Fitting an antibody to a KTSC domain

A tyrosine in a short helical stretch is the landmark of this site on a KTSC domain-containing protein from Eubacteriales. The binder is an antibody Fv, numbered sequentially along each chain. All structures and outcomes here come from computation, so experiments might tell a different story.

Target: MNRQPVNSEKIKSVGYDIDARILEVELSSDLVYQYTDVPDLVYQGLLYSPVKDNYYESMFENGPYKRIRIQ

Starting design: VH: EVQLVESGGGVVQPGRSLRLSCAASGFTFSDHVMHWVRQAPGKGPEWVAVIFGDLGFTHSADSVKGRFTISRDNSFNTLYLQMNSLGPEDTAVYYCARGRRPGRDPDDDESSPFWGQGTLVTVSS VL: QSVLTQPPSVSGAPGQRVTISCTGSSSNIGGAGAVHWYQQLPGRAPKLLIFDNSNRPSGVPDRFSGSKSGTSASLAITGLQTEDEAYYYCQSEDKSLKAYVFGGGTKVTVL

This is the structural model for those sequences.
Amino acid sequence: MNRQPVNSEKIKSVGYDIDARILEVELSSDLVYQYTDVPDLVYQGLLYSPVKDNYYESMFENGPYKRIRIQ
Amino acid sequence: EVQLVESGGGVVQPGRSLRLSCAASGFTFSDHVMHWVRQAPGKGPEWVAVIFGDLGFTHSADSVKGRFTISRDNSFNTLYLQMNSLGPEDTAVYYCARGRRPGRDPDDDESSPFWGQGTLVTVSS
Amino acid sequence: QSVLTQPPSVSGAPGQRVTISCTGSSSNIGGAGAVHWYQQLPGRAPKLLIFDNSNRPSGVPDRFSGSKSGTSASLAITGLQTEDEAYYYCQSEDKSLKAYVFGGGTKVTVL
Repeated sequence: MNRQPVNSEKIKSVGYDIDARILEVELSSDLVYQYTDVPDLVYQGLLYSPVKDNYYESMFENGPYKRIRIQ
Repeated sequence: EVQLVESGGGVVQPGRSLRLSCAASGFTFSDHVMHWVRQAPGKGPEWVAVIFGDLGFTHSADSVKGRFTISRDNSFNTLYLQMNSLGPEDTAVYYCARGRRPGRDPDDDESSPFWGQGTLVTVSS
Repeated sequence: QSVLTQPPSVSGAPGQRVTISCTGSSSNIGGAGAVHWYQQLPGRAPKLLIFDNSNRPSGVPDRFSGSKSGTSASLAITGLQTEDEAYYYCQSEDKSLKAYVFGGGTKVTVL
């Protein structure tokens, strides 16, 4: 999945497949996760939030979306 | 036609509270990130707070943290700002703003940020 | 104080090119923070002019263009017209301040 860099300390890059509703997140630790059934609005919140780390922790680490480690 | 109409501004004494409202129409309100942005006379804009979608994630600028609370009611297409412990530094025009939504859809009126006309808050003794 | 630094004013004759700089830091523009530009006519709310560094929304003339390099961004106005006389603000996000941040604004004067 193509990813774009983001302005974050915890996250290097994010990508989103709108048709599959899959969010892909590369962390600064080089771990890569995919999250399934992620609405476009939730992805946009991550992309444009000035607190991407807090948003990610709240919505994905402690959130309702299933996670798959792919790297 | 997209409309954002702010209300609730006025002149208040320091230490008092105000609640601002923003009535939204012409777009699917619940699909958008919403903001409050203020502009003091003769100055550039200053972002105040943001609220995301249905999950209610919010974040506020350090200058207002603990004093201002952003909220929304998607049933009534209304954005709110509860402002407590107001001081002279809070004097500004307060704008309700719809966040940008760069989806895969064609560029249309729901894709662009949009700012309301603003409501003036003056804090003076 | 503005987190992003803009010149307070620039001027040009009709038909000329003017540029407006927006200088940030590694915590905003330099750290992958996208740059947006707003035009504010007197007595009006700001209106989006450029988003994501260089993109124009529908209805914005192509004589407006944006660019970003390092920790700085630039707005260019070519073919300057009298209706371009306004304040222009750059905007980004700052990961250290955990906020959306604006420049202090640049008054464009058409001579």

At the start, that tyrosine, the target's Tyr48, meets heavy-chain Arg100 and Pro102 and light-chain Tyr100. Heavy-chain CDR-H2 lies over the target's Val51, Tyr55 and Met59, while the light chain reaches the target's Asn7 loop. Each mutant is made from, and compared with, the best design so far.

What does heavy-chain G99H, in CDR-H3, do? Prediction: the mutant is superior by the score. Glycine makes no steady contact, whereas histidine packs against the target's Tyr48. Heavy-chain Arg104 lets go of the target's Ile18, but a new ring beside the tyrosine probably outweighs that loss. The swap is kept.

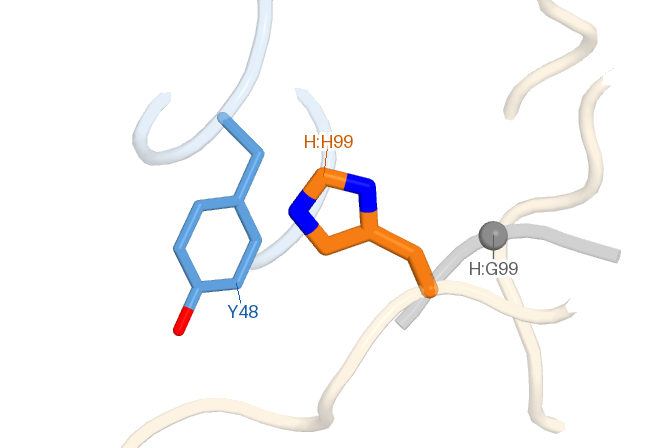
Heavy-chain G99H with the target's Tyr48; in close-ups the old side chain is gray, the new one orange and the target's residues blue. These views use one predicted model apiece and draw its polar contacts as dashes; a bond that most other predictions lack is treated as absent in the text.

How does light-chain A32G, in CDR-L1, fare? Prediction: by the score, it is inferior. Alanine rests on the target's Pro5 and Val6, while glycine only brushes Asn7. Heavy-chain Leu55 gains the target's Val42, yet removing the methyl group may leave the light-chain loop too flexible. Alanine stays.

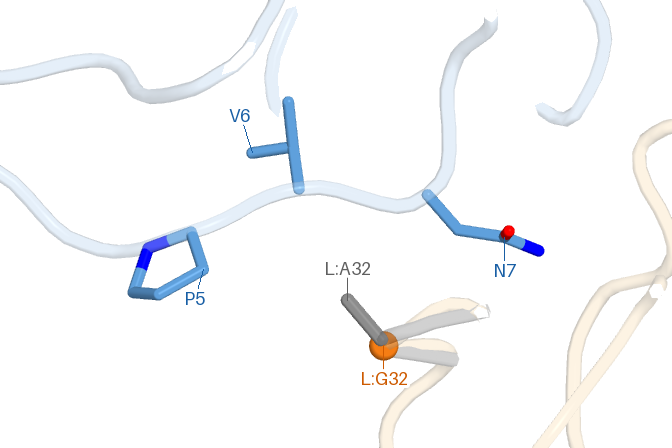
Light-chain A32G with the target's Pro5, Val6 and Asn7.

And asparagine there, light-chain A32N? Prediction: the score is about level. Asparagine only grazes the target's Pro5, Val6 and Asn7, and heavy-chain His59 picks up the target's Pro50. Since packing weakens here too, glycine's trouble may lie more in its flexibility than in lost contact. The swap is not adopted.

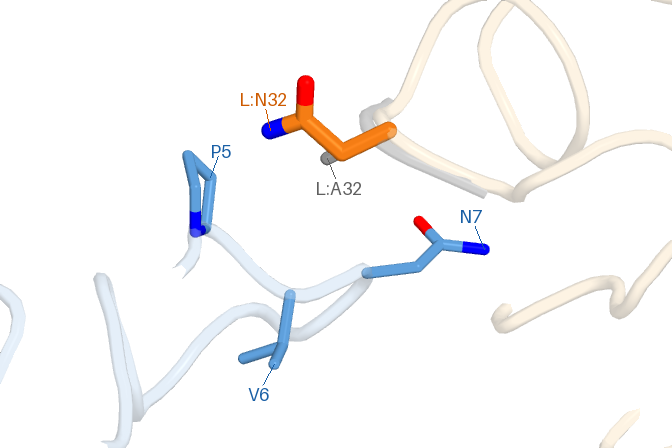
Light-chain A32N with the target's Pro5, Val6 and Asn7.

What about heavy-chain S30V, in CDR-H1? Prediction: this mutant roughly ties. Serine and valine both just skim the target's Leu41, so the more hydrophobic side chain seems to have little to bury itself against. Serine remains.

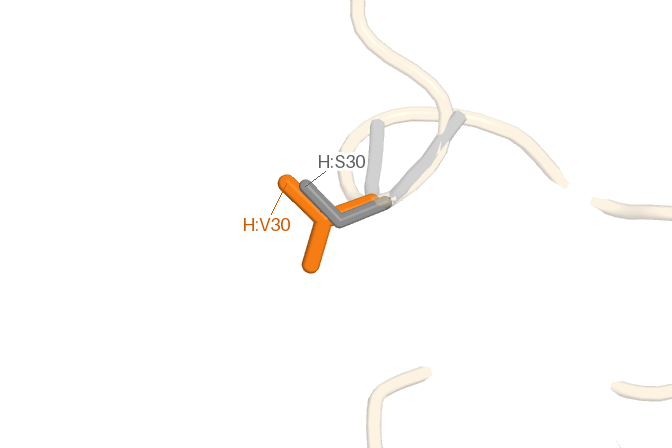
Heavy-chain S30V, with no target residue near enough to be drawn.

What follows from light-chain G31Y, in CDR-L1? Prediction: the score marks it inferior. Glycine hardly meets the target's Val6 and Asn7; tyrosine packs on Asn7 and Ser8 and hydrogen-bonds to the Ser8 backbone. However, light-chain Lys95 loses the target's Glu9. The ring may displace a useful neighbor, so new contacts need not mean progress. The swap is dropped.

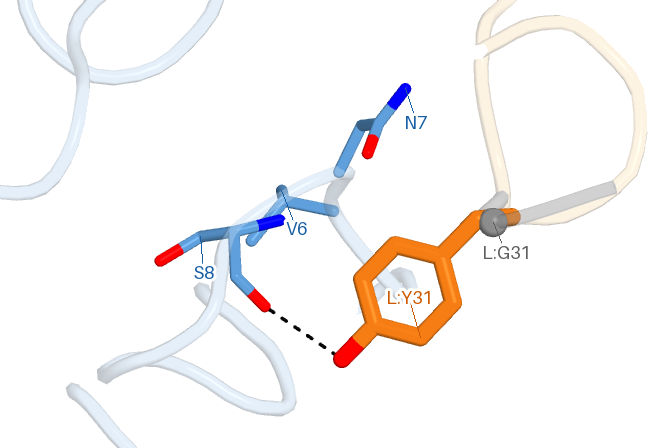
Light-chain G31Y with the target's Val6, Asn7 and Ser8.

How do light-chain S27Q and G33N work together in CDR-L1? Prediction: the pair is inferior by the score. Ser27 has a backbone hydrogen bond to the target's Asn7 that glutamine lacks, and position 33 only grazes Asn7 either way. Light-chain Glu93 also loses its backbone bond and packing there. A loosened hold on Asn7 is the likely cost, though neither swap can be blamed alone. Both are discarded.

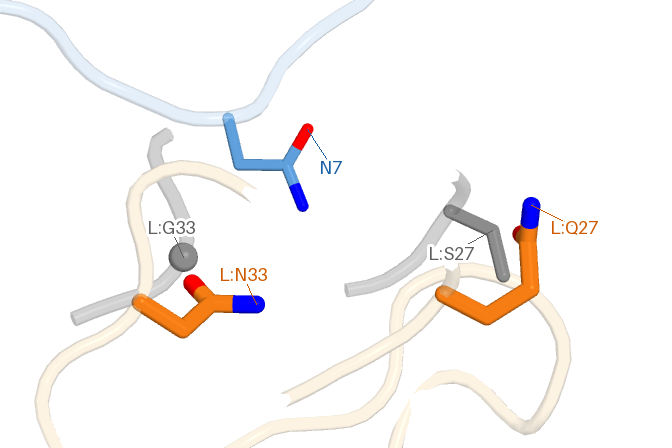
Light-chain S27Q and G33N with the target's Asn7.

What does light-chain S27K do by itself? Prediction: the score hardly moves. Lysine retains serine's backbone bond to the target's Asn7 and adds a salt bridge to Glu9. A charge pair at the rim competes with water, which may be why it earns nothing. Serine stays.

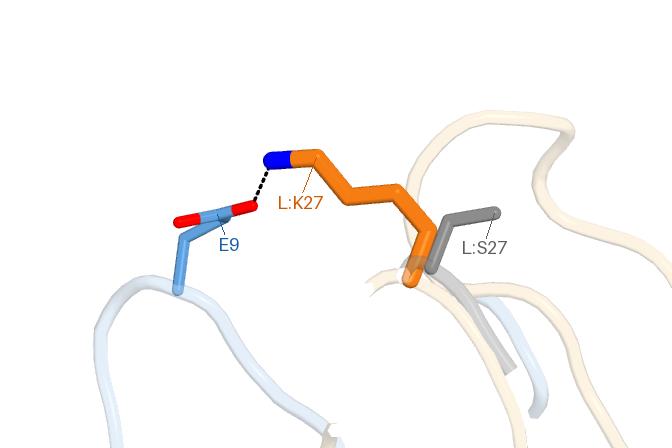
Light-chain S27K with the target's Glu9.

What happens with heavy-chain F52L, in CDR-H2? Prediction: the score rates this mutant superior. Leucine covers the same target residues as phenylalanine, Gly45, Ser49 and Tyr55, and heavy-chain Phe57 gains the target's Asn54. The smaller, branched side chain may sit more comfortably against the helices. Leucine joins His99 in the best design so far.

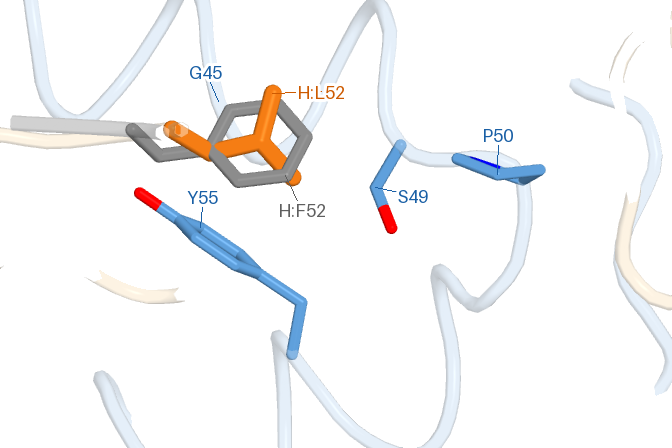
Heavy-chain F52L with the target's Gly45, Ser49, Pro50 and Tyr55.

How does light-chain A32N behave on this new background? Prediction: it is again about even. This time asparagine packs on the target's Pro5 and Val6 just as alanine does, and its amide brings no evident benefit. Alanine is retained.

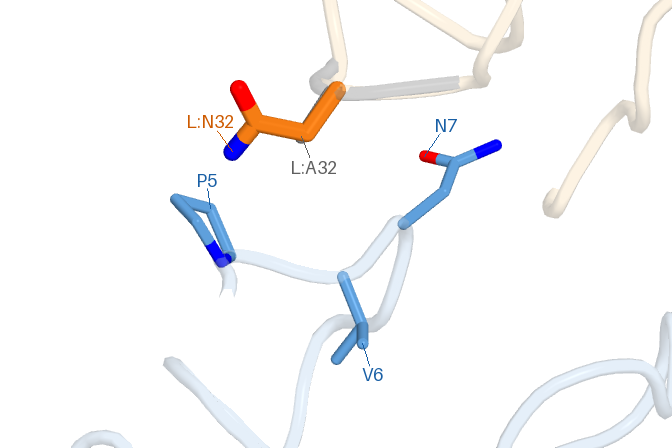
Light-chain A32N on the updated design, with the target's Pro5, Val6 and Asn7.

What comes of heavy-chain H32V, in CDR-H1? Prediction: an inferior design by the score. Histidine lightly touches the target's Leu41 and Gln44, valine only Leu41. Heavy-chain Pro102 comes away from the target's Tyr43, Gln44 and Leu47, although heavy-chain Arg101 gains Tyr43 and heavy-chain Trp47 gains Pro50. Histidine may help position CDR-H3, and it stays.

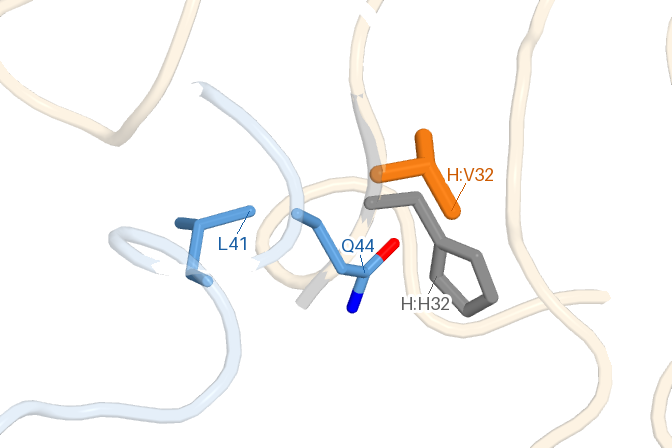
Heavy-chain H32V with the target's Leu41 and Gln44.

Where does light-chain D94Y, in CDR-L3, lead? Prediction: the mutant is inferior by the score. Aspartate brushes the target's Asn7 and Pro50, and tyrosine finds no steady partner. Next door, light-chain Glu93 again loses its backbone bond and packing with Asn7, suggesting that aspartate supports the loop's shape. The swap is set aside.

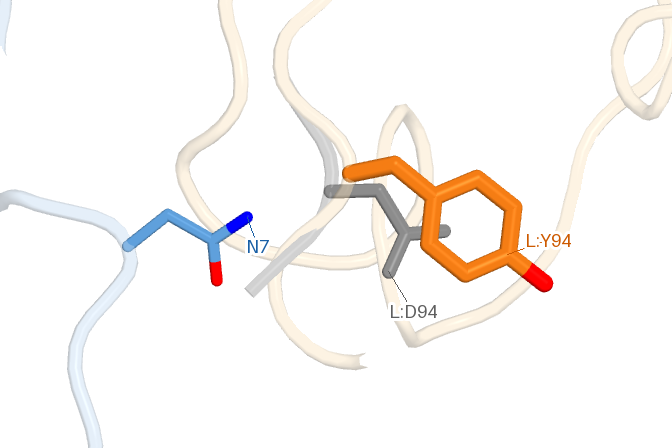
Light-chain D94Y with the target's Asn7.

What is the effect of heavy-chain R100I, in CDR-H3? Prediction: by the score, isoleucine is inferior. Arginine makes a backbone hydrogen bond to the target's Tyr48, and isoleucine replaces it with packing alone. Branching close to the backbone may disturb the geometry that bond needs. Arginine is kept.

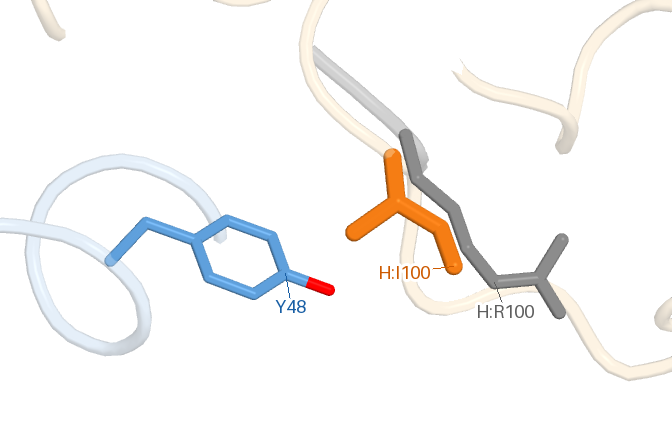
Heavy-chain R100I with the target's Tyr48.

What about heavy-chain H59N in CDR-H2 with heavy-chain R104W in CDR-H3? Prediction: together they are inferior by the score. Asparagine packs on the target's Val51 as histidine does, while tryptophan gives up arginine's faint touch on Ile18. Heavy-chain Trp47 and Val50 both gain the target's Pro50. These contacts do not explain the decline or single out either swap, and neither is kept.

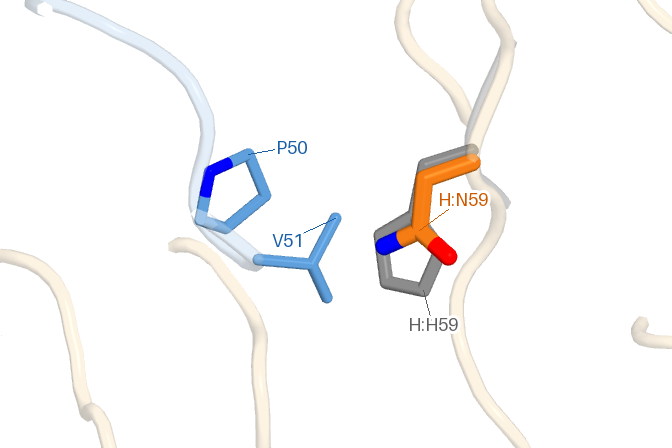
Heavy-chain H59N with the target's Pro50 and Val51.

How does light-chain Y100N, in CDR-L3, turn out? Prediction: it scores much the same. Tyrosine hydrogen-bonds to the backbone of the target's Tyr48 and packs on Tyr48 and Pro50; asparagine merely grazes Pro50. Heavy-chain Trp47 gains contact with that proline, perhaps compensating. Tyrosine stays, though it looks less essential than its contacts suggest.

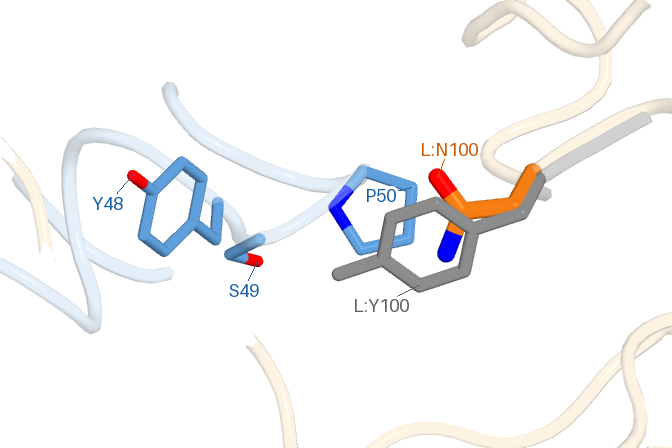
Light-chain Y100N with the target's Tyr48, Ser49 and Pro50.

What do heavy-chain F57M in CDR-H2 and heavy-chain G103Q in CDR-H3 achieve? Prediction: the double mutant is superior by the score. Phenylalanine lies on the target's Val51, Asn54, Tyr55 and Ser58; methionine shifts to Tyr55, Ser58 and Met59. Position 103 has no steady contact before or after. Heavy-chain Trp47 gains the target's Pro50 and heavy-chain Asp54 its Pro39, while heavy-chain Pro102 leaves Gln44. Pliable methionine may suit the helix, or glutamine may steady its loop; their shares cannot be separated. Both are carried forward.

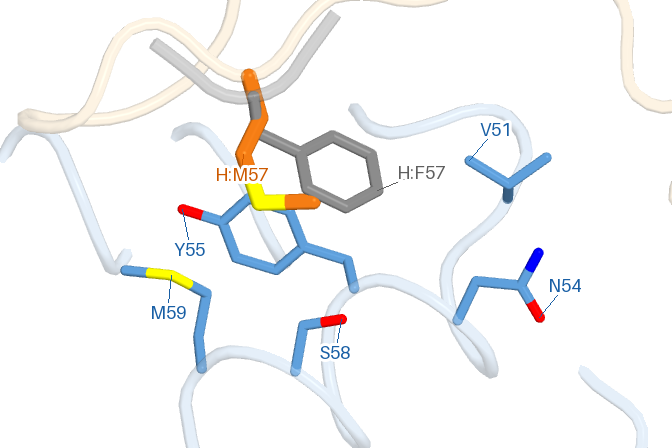
Heavy-chain F57M with the target's Val51, Asn54, Tyr55, Ser58 and Met59.

How do heavy-chain S30D and V33A fare in CDR-H1? Prediction: the score finds them inferior. Aspartate, like serine, only skims the target's Leu41. Valine packs on Gln44, where alanine has no steady contact, and heavy-chain Asp54 loses the target's Pro39. Lost packing is a plausible cause, but the added charge could also matter. Both swaps are dropped.

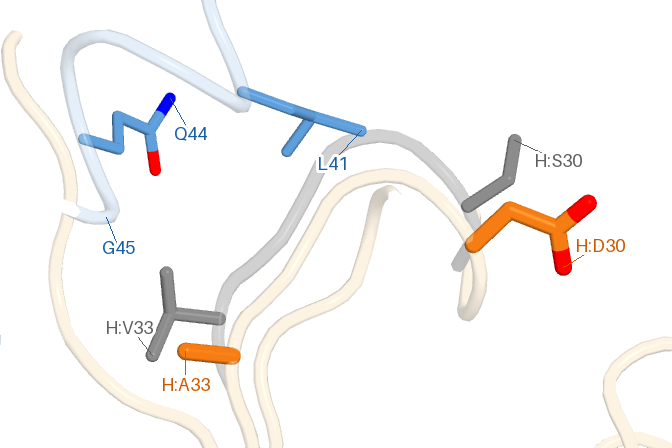
Heavy-chain V33A and S30D with the target's Leu41, Gln44 and Gly45.

What does light-chain G31I do? Prediction: there is no real change in the score. Glycine brushes the target's Asn7, and isoleucine makes no steady contact. Light-chain Glu93 stops packing on Asn7 but keeps its backbone bond. Unlike tyrosine, isoleucine may simply stay clear of the target loop. Glycine remains.

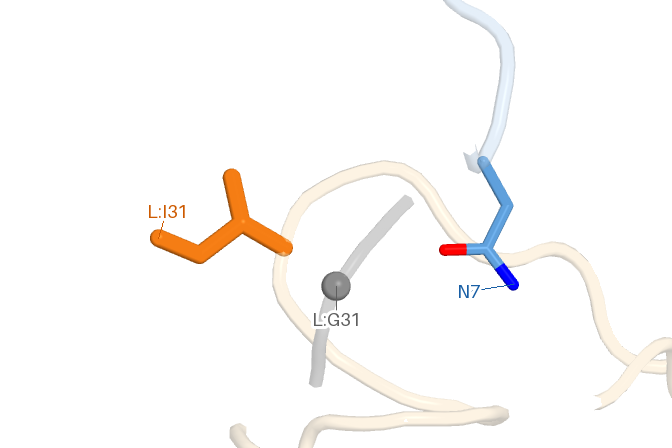
Light-chain G31I with the target's Asn7.

The best design overall carries heavy-chain G99H, F52L, F57M and G103Q, with the light chain unchanged. By the score it is far superior to the start, and its interface is predicted with confidence.

Final design: VH: EVQLVESGGGVVQPGRSLRLSCAASGFTFSDHVMHWVRQAPGKGPEWVAVILGDLGMTHSADSVKGRFTISRDNSFNTLYLQMNSLGPEDTAVYYCARHRRPQRDPDDDESSPFWGQGTLVTVSS VL: QSVLTQPPSVSGAPGQRVTISCTGSSSNIGGAGAVHWYQQLPGRAPKLLIFDNSNRPSGVPDRFSGSKSGTSASLAITGLQTEDEAYYYCQSEDKSLKAYVFGGGTKVTVL

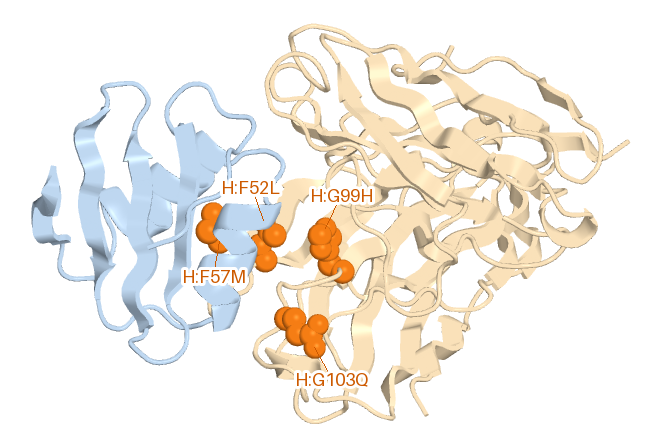
The final complex, with the target pale blue, the binder pale orange and side chains that differ from the start as orange spheres.

So what does this target want? Around its Tyr48, the predictions favor a histidine ring at heavy-chain 99 and the hydrogen bonding of heavy-chain Arg100, with heavy-chain Pro102 packed alongside. Over the target's Gly45, Ser49, Tyr55 and Met59, they favor aliphatic side chains: leucine at heavy-chain 52, and methionine at 57, tested only alongside heavy-chain Gln103. Near the target's Gln44, they support keeping heavy-chain His32 and, less certainly, Val33.

At the target's Asn7, the predictions favor preserving the backbone bonds from light-chain 27, where serine or lysine serves, and from light-chain Glu93, which also pairs with the target's Lys52. They argue against glycine at light-chain 32, tyrosine at light-chain 31 or 94, and isoleucine at heavy-chain 100. An extra contact at the rim brings no predicted gain in these mutants, and it can be costly when it unsettles a neighbor.